An isoleucine on one helix of the target stood out at this site, surrounded by four side chains of the starting nanobody (VHH). The target was the bacterial plasmid maintenance system killer protein. Nothing here was measured: the structures were computed, and each effect on binding was judged from how a structure prediction model rated the interface.

Target sequence: MIVSFNGKIVKDIWETNSSKSLPKELWIRSKALLTIMHSTSELNDLKIKGESPNIRLHKLKGDRKKYWSVTIKLPWAITFQFRNGEFSQVKIENYHRG

Starting nanobody: QVQLQESGGGLVQPGGSLRLSCAASGFSLSTYIMYWVRQAPEKGLEWVSVILPPVGSTYYADSVKGRFTVSRDNAKNTLYLQMNSLKPEDAAQYYCAKDDADDYDDDLDVRGQGTQVTVSS

Here is the predicted structure of the unmutated complex.
Amino acid sequence: MIVSFNGKIVKDIWETNSSKSLPKELWIRSKALLTIMHSTSELNDLKIKGESPNIRLHKLKGDRKKYWSVTIKLPWAITFQFRNGEFSQVKIENYHRG
Amino acid sequence: QVQLQESGGGLVQPGGSLRLSCAASGFSLSTYIMYWVRQAPEKGLEWVSVILPPVGSTYYADSVKGRFTVSRDNAKNTLYLQMNSLKPEDAAQYYCAKDDADDYDDDLDVRGQGTQVTVSS
Repeated sequence: MIVSFNGKIVKDIWETNSSKSLPKELWIRSKALLTIMHSTSELNDLKIKGESPNIRLHKLKGDRKKYWSVTIKLPWAITFQFRNGEFSQVKIENYHRG
Repeated sequence: QVQLQESGGGLVQPGGSLRLSCAASGFSLSTYIMYWVRQAPEKGLEWVSVILPPVGSTYYADSVKGRFTVSRDNAKNTLYLQMNSLKPEDAAQYYCAKDDADDYDDDLDVRGQGTQVTVSS
């Protein structure tokens, strides 16, 4: 379940299925990933097996070691914290050069 | 030669039902994230539903939740969208789409030509 968002891109996708800052071809996958996150309390539900693009659920390192990441399509990702079945500080961001 | 063919659209009354089909060739749909999306005149492409590999967990847009059901038949390599309690707002060109695992620099996921759903009152 998502309890908080961080930033305009993710809020726009969540609320309007669109974003001025995210390439159009990524809107559908972004919304789908967010919907999965909102509908689950298990982080393992983001470990999708199959031939689809690697979601690459992984924990971030360094200053962001409390955060996880799943890939929309490189260089775009969704980052978040996960605790007690809840996703917080959910953000869509470009990982290119941080 | 990945191909998707949507069918089953048509004219229906408000409150009626339709079942859309999406026949896949060139890949096994059971191993990919598969989507239903729709586009109405003067509107952008709207996400409708998703089904996940391999177990088949399903998720829906709020506008269709409780009325639409996505499913698949792996033996026929076919994706379905059961649409019940149709509203005028559901009128659109409906597409199925394959999530593209190996295409890291392309525009859109693979999709078919679509099938038209018209809800007349």

Numbering ran sequentially along each chain, with no antibody scheme. The isoleucine was target I28, met by binder Y35, V37, L45 and W47. CDR1 lay against the target loop around E51, CDR2 covered target A32, I36 and I48, and CDR3 reached target R29 and K73.

## Design 1

Y59F/D99E/L108N changed CDR2 and CDR3. Binder Y59 had rested on target T35, I36 and S39, D99 had formed a salt bridge with target R29, and L108 had grazed target E25. The design ranked worse than the start, which remained the current lead. No reliable binding pose emerged, so contacts could not explain the drop.

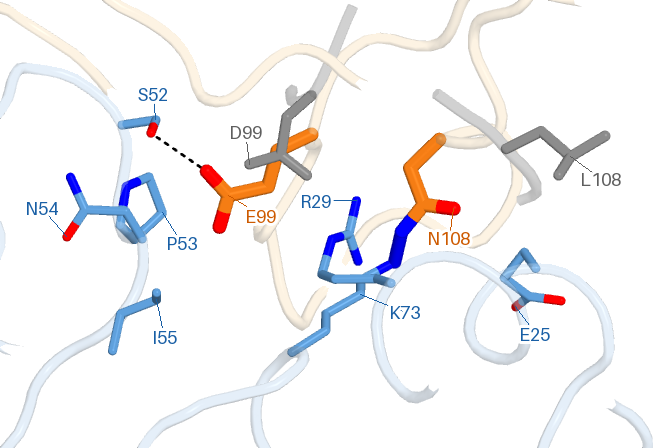
D99E and L108N near target E25, R29 and P53, with old side chains gray, new ones orange and target residues blue. Only one of the repeated predictions is pictured each time, with dashes for its possible hydrogen bonds; a bond that most other predictions lack is treated as absent in the text.

## Design 2

I33M replaced a CDR1 isoleucine that lay against target I48 and S52 and shared a backbone hydrogen bond with S52. It was predicted to improve binding and became the current lead. Methionine kept those contacts, and binder T31 gained a backbone-to-backbone hydrogen bond with target S52. The flexible, unbranched side chain may have let the two loops settle together.

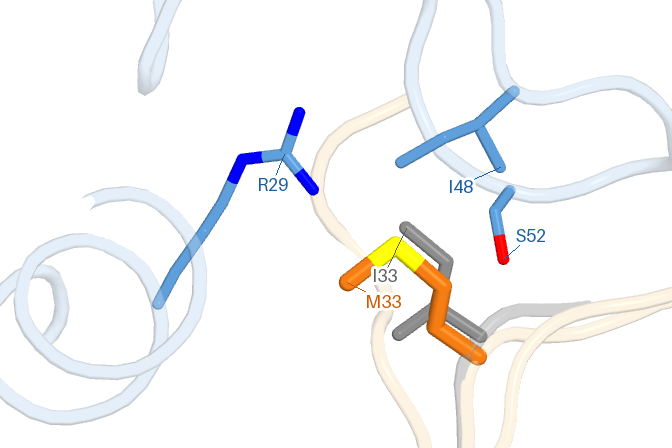
I33M with target R29, I48 and S52.

## Design 3

Y59E put an acid in CDR2 where tyrosine had covered target I36 and S39. The design was far inferior to the current lead by the score and had no dependable pose. Trading an aromatic ring for a charge beside a hydrophobic helix residue probably cost both packing and favorable solvation.

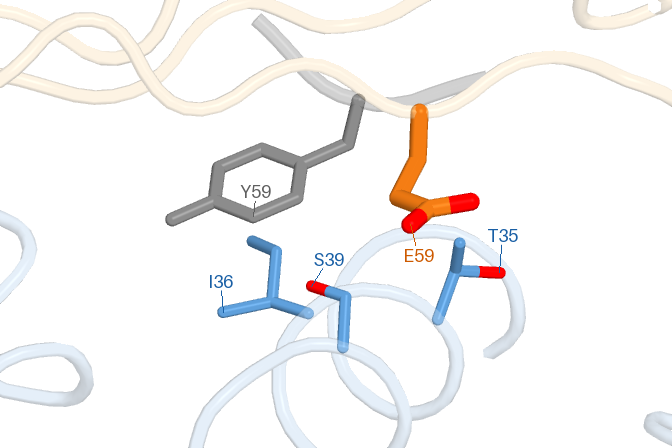
Y59E with target T35, I36 and S39.

## Design 4

Y35W/Y59M/D99Y altered all three CDRs. Binder Y35 had touched target I28 and A32, Y59 had met target I36 and S39, and D99 had paired with target R29. The design ranked far worse, and its placement was uncertain. Crowding by larger rings or loss of the salt bridge could have contributed.

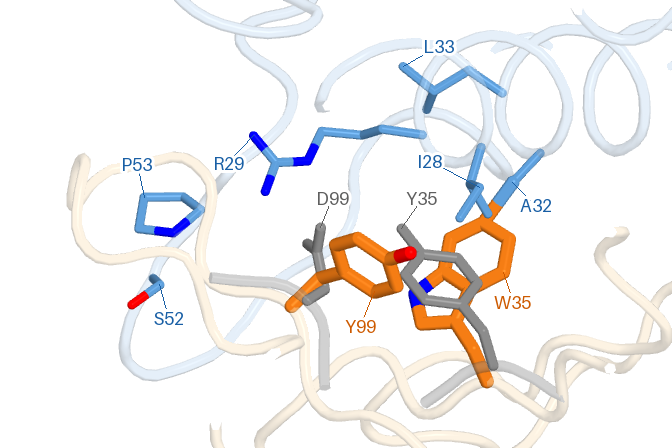
D99Y and Y35W with target I28, R29 and A32.

## Design 5

In S28T/M33Q/P53G, binder S28 had lacked a steady partner, M33 had contacted target I48 and S52, and binder P53 in CDR2 had leaned on target I48. The combination was predicted to be highly damaging. No trustworthy complex formed, perhaps because two nonpolar neighbors of target I48 were removed together.

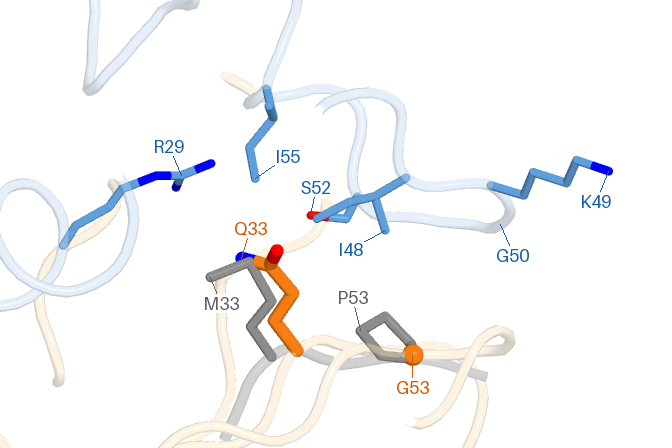
M33Q and P53G with target I48, S52 and I55.

## Design 6

Y104N shortened a CDR3 residue that had only brushed target K73. It was predicted to be tolerated, and the current lead stayed. Asparagine made no lasting contact, suggesting that the ring had contributed little.

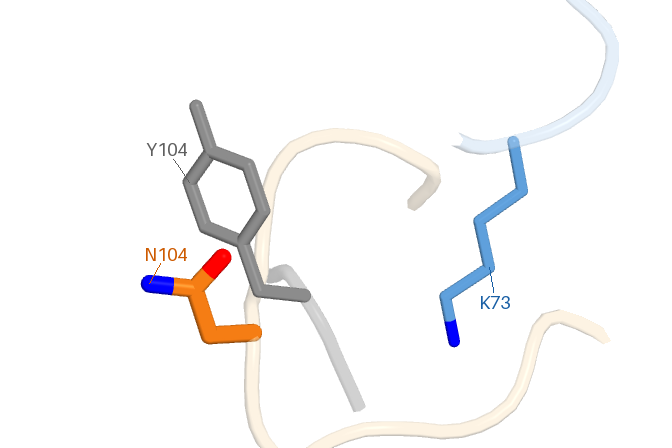
Y104N beside target K73.

## Design 7

Y104K placed a positive charge at the same position, on the fringe of target K73. The design ranked about level with the current lead and was not kept. Lysine also found no steady partner, consistent with a side chain left in solvent.

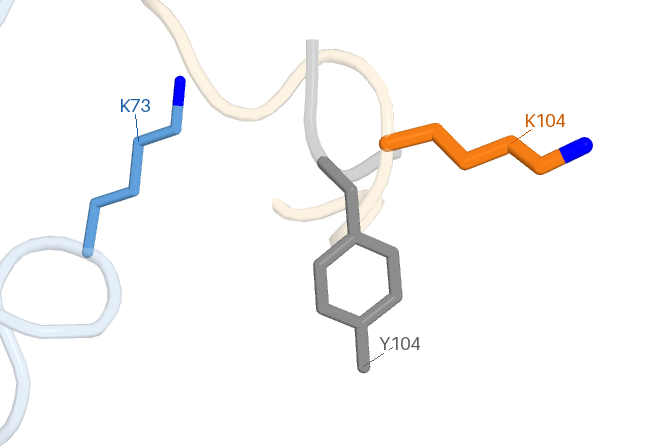
Y104K beside target K73.

## Design 8

M33Y/P54W/L108K introduced two aromatics and a charge. Binder M33 had sat against target I48 and S52, P54 had skimmed target K49, and L108 had contacted target E25. The set was predicted to impair binding severely. With no reliable pose, excess bulk against the target loop remained only a possible cause.

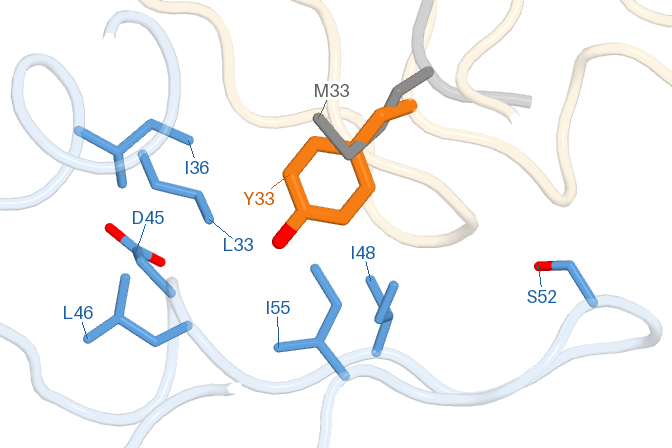
M33Y with target I36, I48, S52 and I55.

## Design 9

Y32K/P53G/D99N replaced binder Y32, which had lain on target E51, binder P53, which had met target I48, and D99, the partner of target R29. The design ranked worse and could not be placed with confidence. Neutral asparagine cannot form a salt bridge, a plausible but untested explanation.

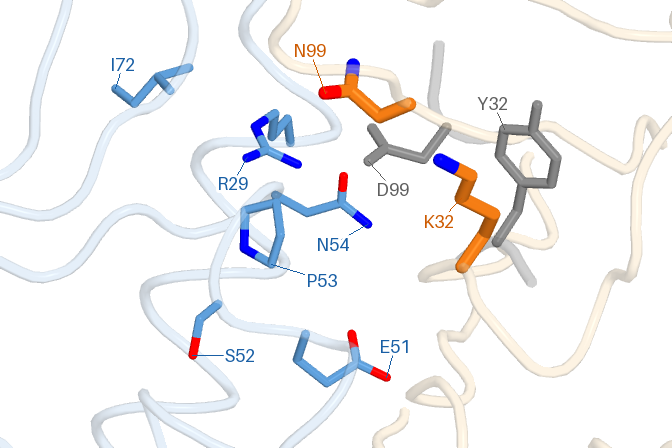
D99N and Y32K with target R29, E51 and S52.

## Design 10

Y32F/Y35F/Y104H exchanged three binder tyrosines. Y32 had contacted target E51, Y35 had covered target I28 and A32, and Y104 had grazed target K73. The design was inferior by the score. F35 retained only A32, F32 and H104 touched their partners faintly, and binder T31 and M33 lost their backbone hydrogen bonds to target E51 and S52. CDR1 appeared to have loosened.

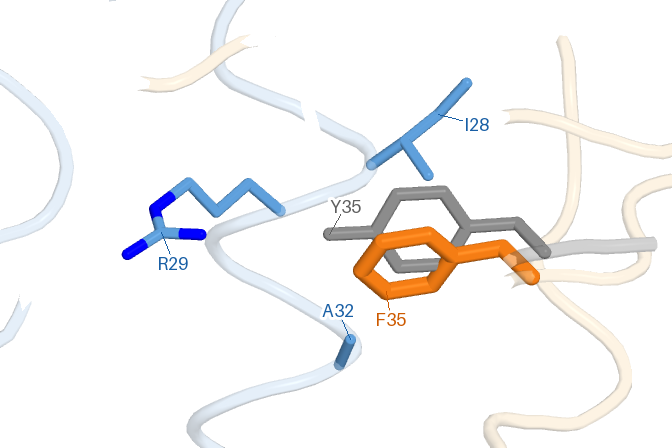
Y35F with target I28, R29 and A32.

## Design 11

Y32F alone removed the hydroxyl from the CDR1 ring next to target E51. It was predicted to be tolerated, leaving the current lead unchanged. F32 lay against target E51 and S52. The loss in design 10 therefore probably involved Y35F, Y104H or the mutations acting together.

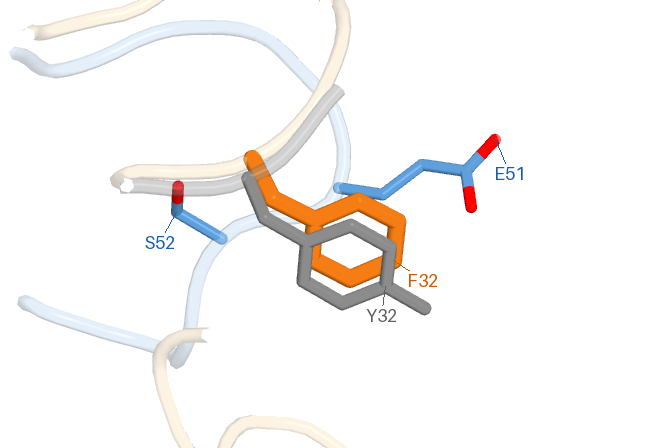
Y32F with target E51 and S52.

## Design 12

In T31S/Y35R/L108V, binder T31 had bonded to the backbone of target E51 and S52, Y35 had rested on target I28 and A32, and L108 had met target E25. The design ranked far worse, without a credible pose. Arginine facing a nonpolar patch was a likely liability, though it was not tested alone.

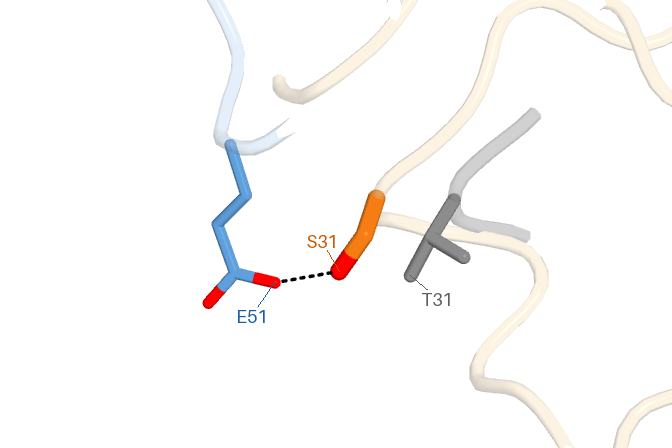
T31S beside target E51.

## Design 13

Y32H/Y35V/D99E changed the binder ring on target E51, the ring on target I28 and A32, and the acid paired with target R29. It was far inferior by the score, and the binding geometry was unresolved. Valine may have been too short to cover the helix, or glutamate too long for the original pairing.

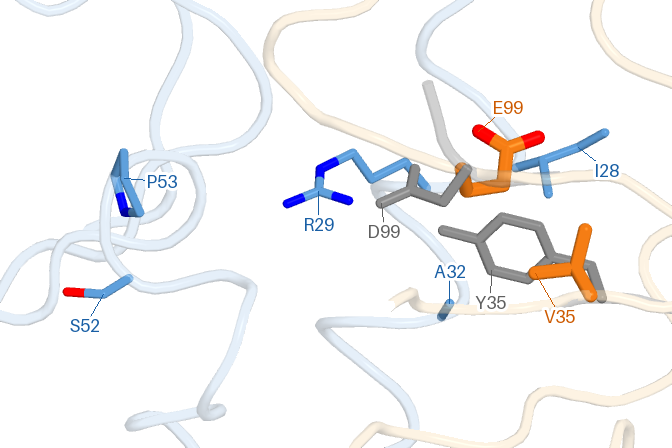
D99E and Y35V with target I28, R29 and A32.

## Design 14

T31K/D103S/D107P combined one CDR1 mutation with two in CDR3. Binder T31 had touched target E51 and bonded to the backbone of E51 and S52, while neither aspartate had held a steady contact. The design ranked far better and became the current lead.

Binder K31 kept the backbone bond to target E51 and added a salt bridge to it. Binder S103 and Y104 made backbone hydrogen bonds to target K73, and P107 settled against target E25, L26 and K73. Charge pairing and a stiffer, less acidic CDR3 may both have helped, but their shares could not be separated.

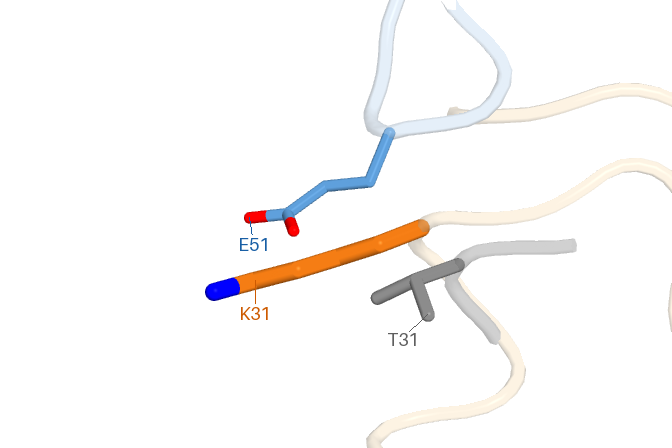
T31K beside target E51.

## Design 15

In Y32K/M33I/P53L, binder Y32 had hydrogen-bonded to target E51, M33 had contacted target I48 and I55, and binder P53 had also met I48. The mutations were predicted to be strongly damaging. K32 had no stable partner, I33 and L53 merely skimmed the target loop, and binder K31 lost its backbone bond to E51. The fit along this loop seemed to have weakened as a whole.

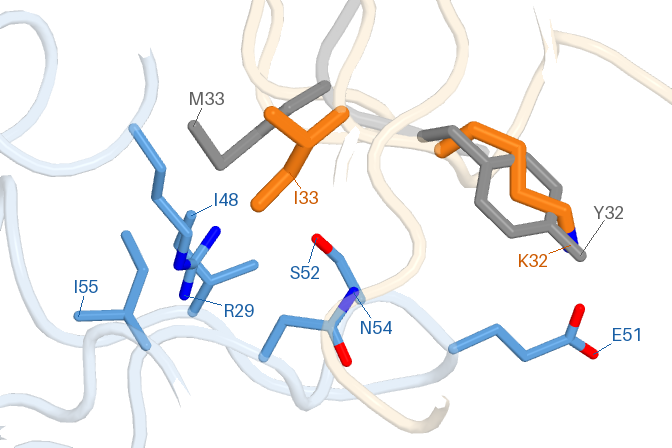
M33I and Y32K with target I48, E51, S52 and I55.

## Design 16

Y104K was made again, now that binder Y104 had a backbone hydrogen bond to target K73. It was predicted to be advantageous and was carried forward. K104 kept that bond, while binder M33 lost contact with target I48. These contacts did not explain the gain, but the contrast with design 7 suggested that the surrounding sequence mattered.

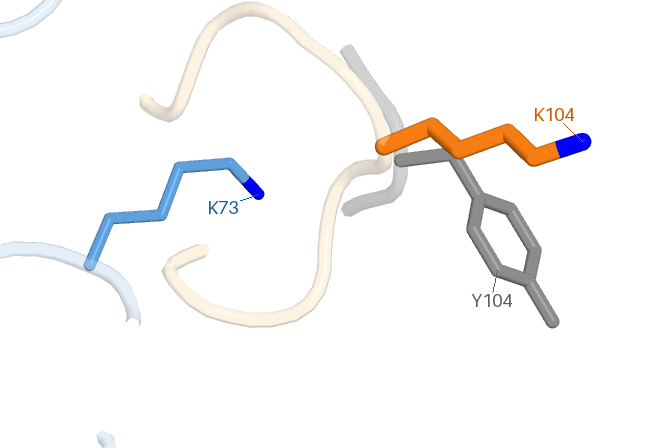
Y104K with target K73.

## Design 17

In M33S/D105Y/P107G, binder M33 had leaned on target P53, D105 had brushed target E25 and K73, and P107 had nestled against target L26, R29 and K73. The design ranked far worse. G107 made no steady contact, S33 only grazed target I48, and Y105 scarcely reached K73. Lost packing and a more flexible CDR3 were likely contributors.

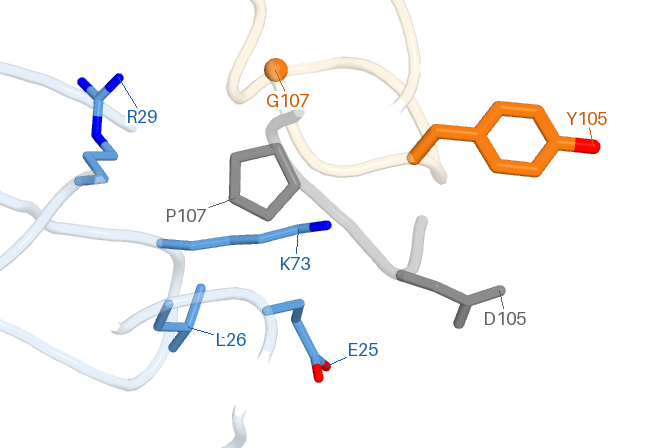
P107G and D105Y with target E25, L26, R29 and K73.

## Design 18

Y35R/K104F/D105S replaced binder Y35 on target I28, K104 with its backbone bond to target K73, and D105 at the edge of target E25 and K73. It was predicted to impair binding greatly and gave no dependable pose. Sharing Y35R with design 12 strengthened the suspicion that charge suited that nonpolar patch poorly.

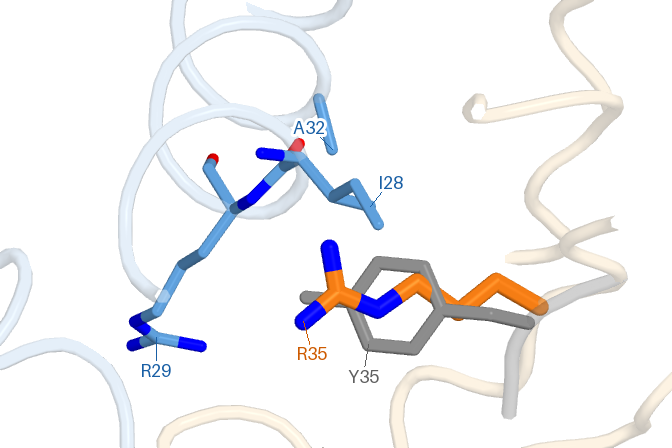
Y35R with target I28, R29 and A32.

## Design 19

L29F/S57N/A101V put one mutation in each CDR. Binder L29 and S57 had made no steady contact, and A101 had touched target N54. The design was superior by the score and became the current lead.

V101 reached target R29, R56 and T71, N57 brushed target D45, and F29 stayed off the target. Binder K31 and M33 gained backbone hydrogen bonds to target N54, while K31 lost its backbone bond to target E51 and Y32 left target E51 and S52. Valine may have filled space that alanine could not, although the rearranged CDR1 contacts could also have mattered.

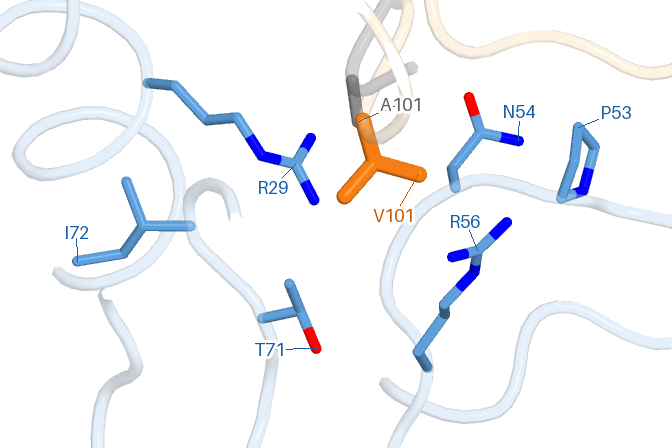
A101V with target R29, N54, R56 and T71.

## The resulting nanobody

Design 19 was the best overall and ranked far better than the start, with a confidently predicted interface. It carried L29F/T31K/I33M/S57N/A101V/D103S/Y104K/D107P.

Final sequence: QVQLQESGGGLVQPGGSLRLSCAASGFSFSKYMMYWVRQAPEKGLEWVSVILPPVGNTYYADSVKGRFTVSRDNAKNTLYLQMNSLKPEDAAQYYCAKDDVDSKDDPLDVRGQGTQVTVSS

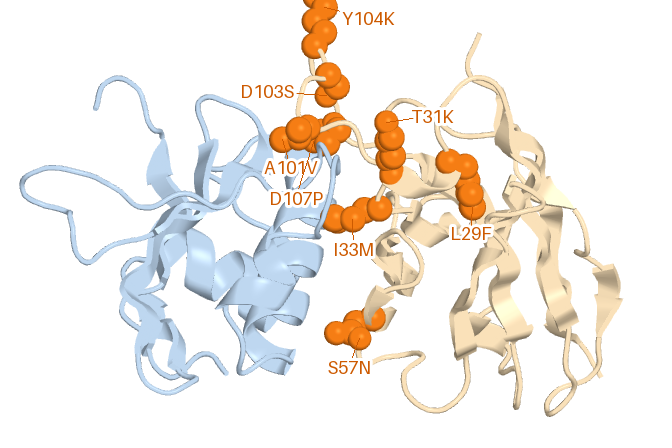
The whole final complex, with the target pale blue, the binder pale orange and side chains that differ from the start as orange spheres.

## What the target wanted

The predictions favored nonpolar and aromatic cover for the target helix. Binder Y35, V37, L45, W47 and L108 gathered around target I28, while W47, V50 and Y59 extended that cover toward target T35, I36 and S39. On the neighboring target loop, flexible M33 and compact binder P53 met I48, and methionine ranked above isoleucine when tested alone.

Around this core, the favored design paired opposite charges: binder K31 with target E51, D99 with target R29, and D102 with target R56. Backbone hydrogen bonds tied CDR1 to target S52 and N54, and CDR3 to target K73. Small nonpolar V101 and P107 added CDR3 packing, though each arrived with other mutations. Binder position 104 accepted several side chains, with lysine preferred to tyrosine in the later background.

The predictions argued most directly against an acid at binder position 59. Every design that replaced binder Y35, P53 or D99, or moved away from M33, also ranked worse, although always with several mutations at once. On that evidence, they favored keeping the acid opposite target R29 and avoiding charge or large size changes against target I28, I36 and I48.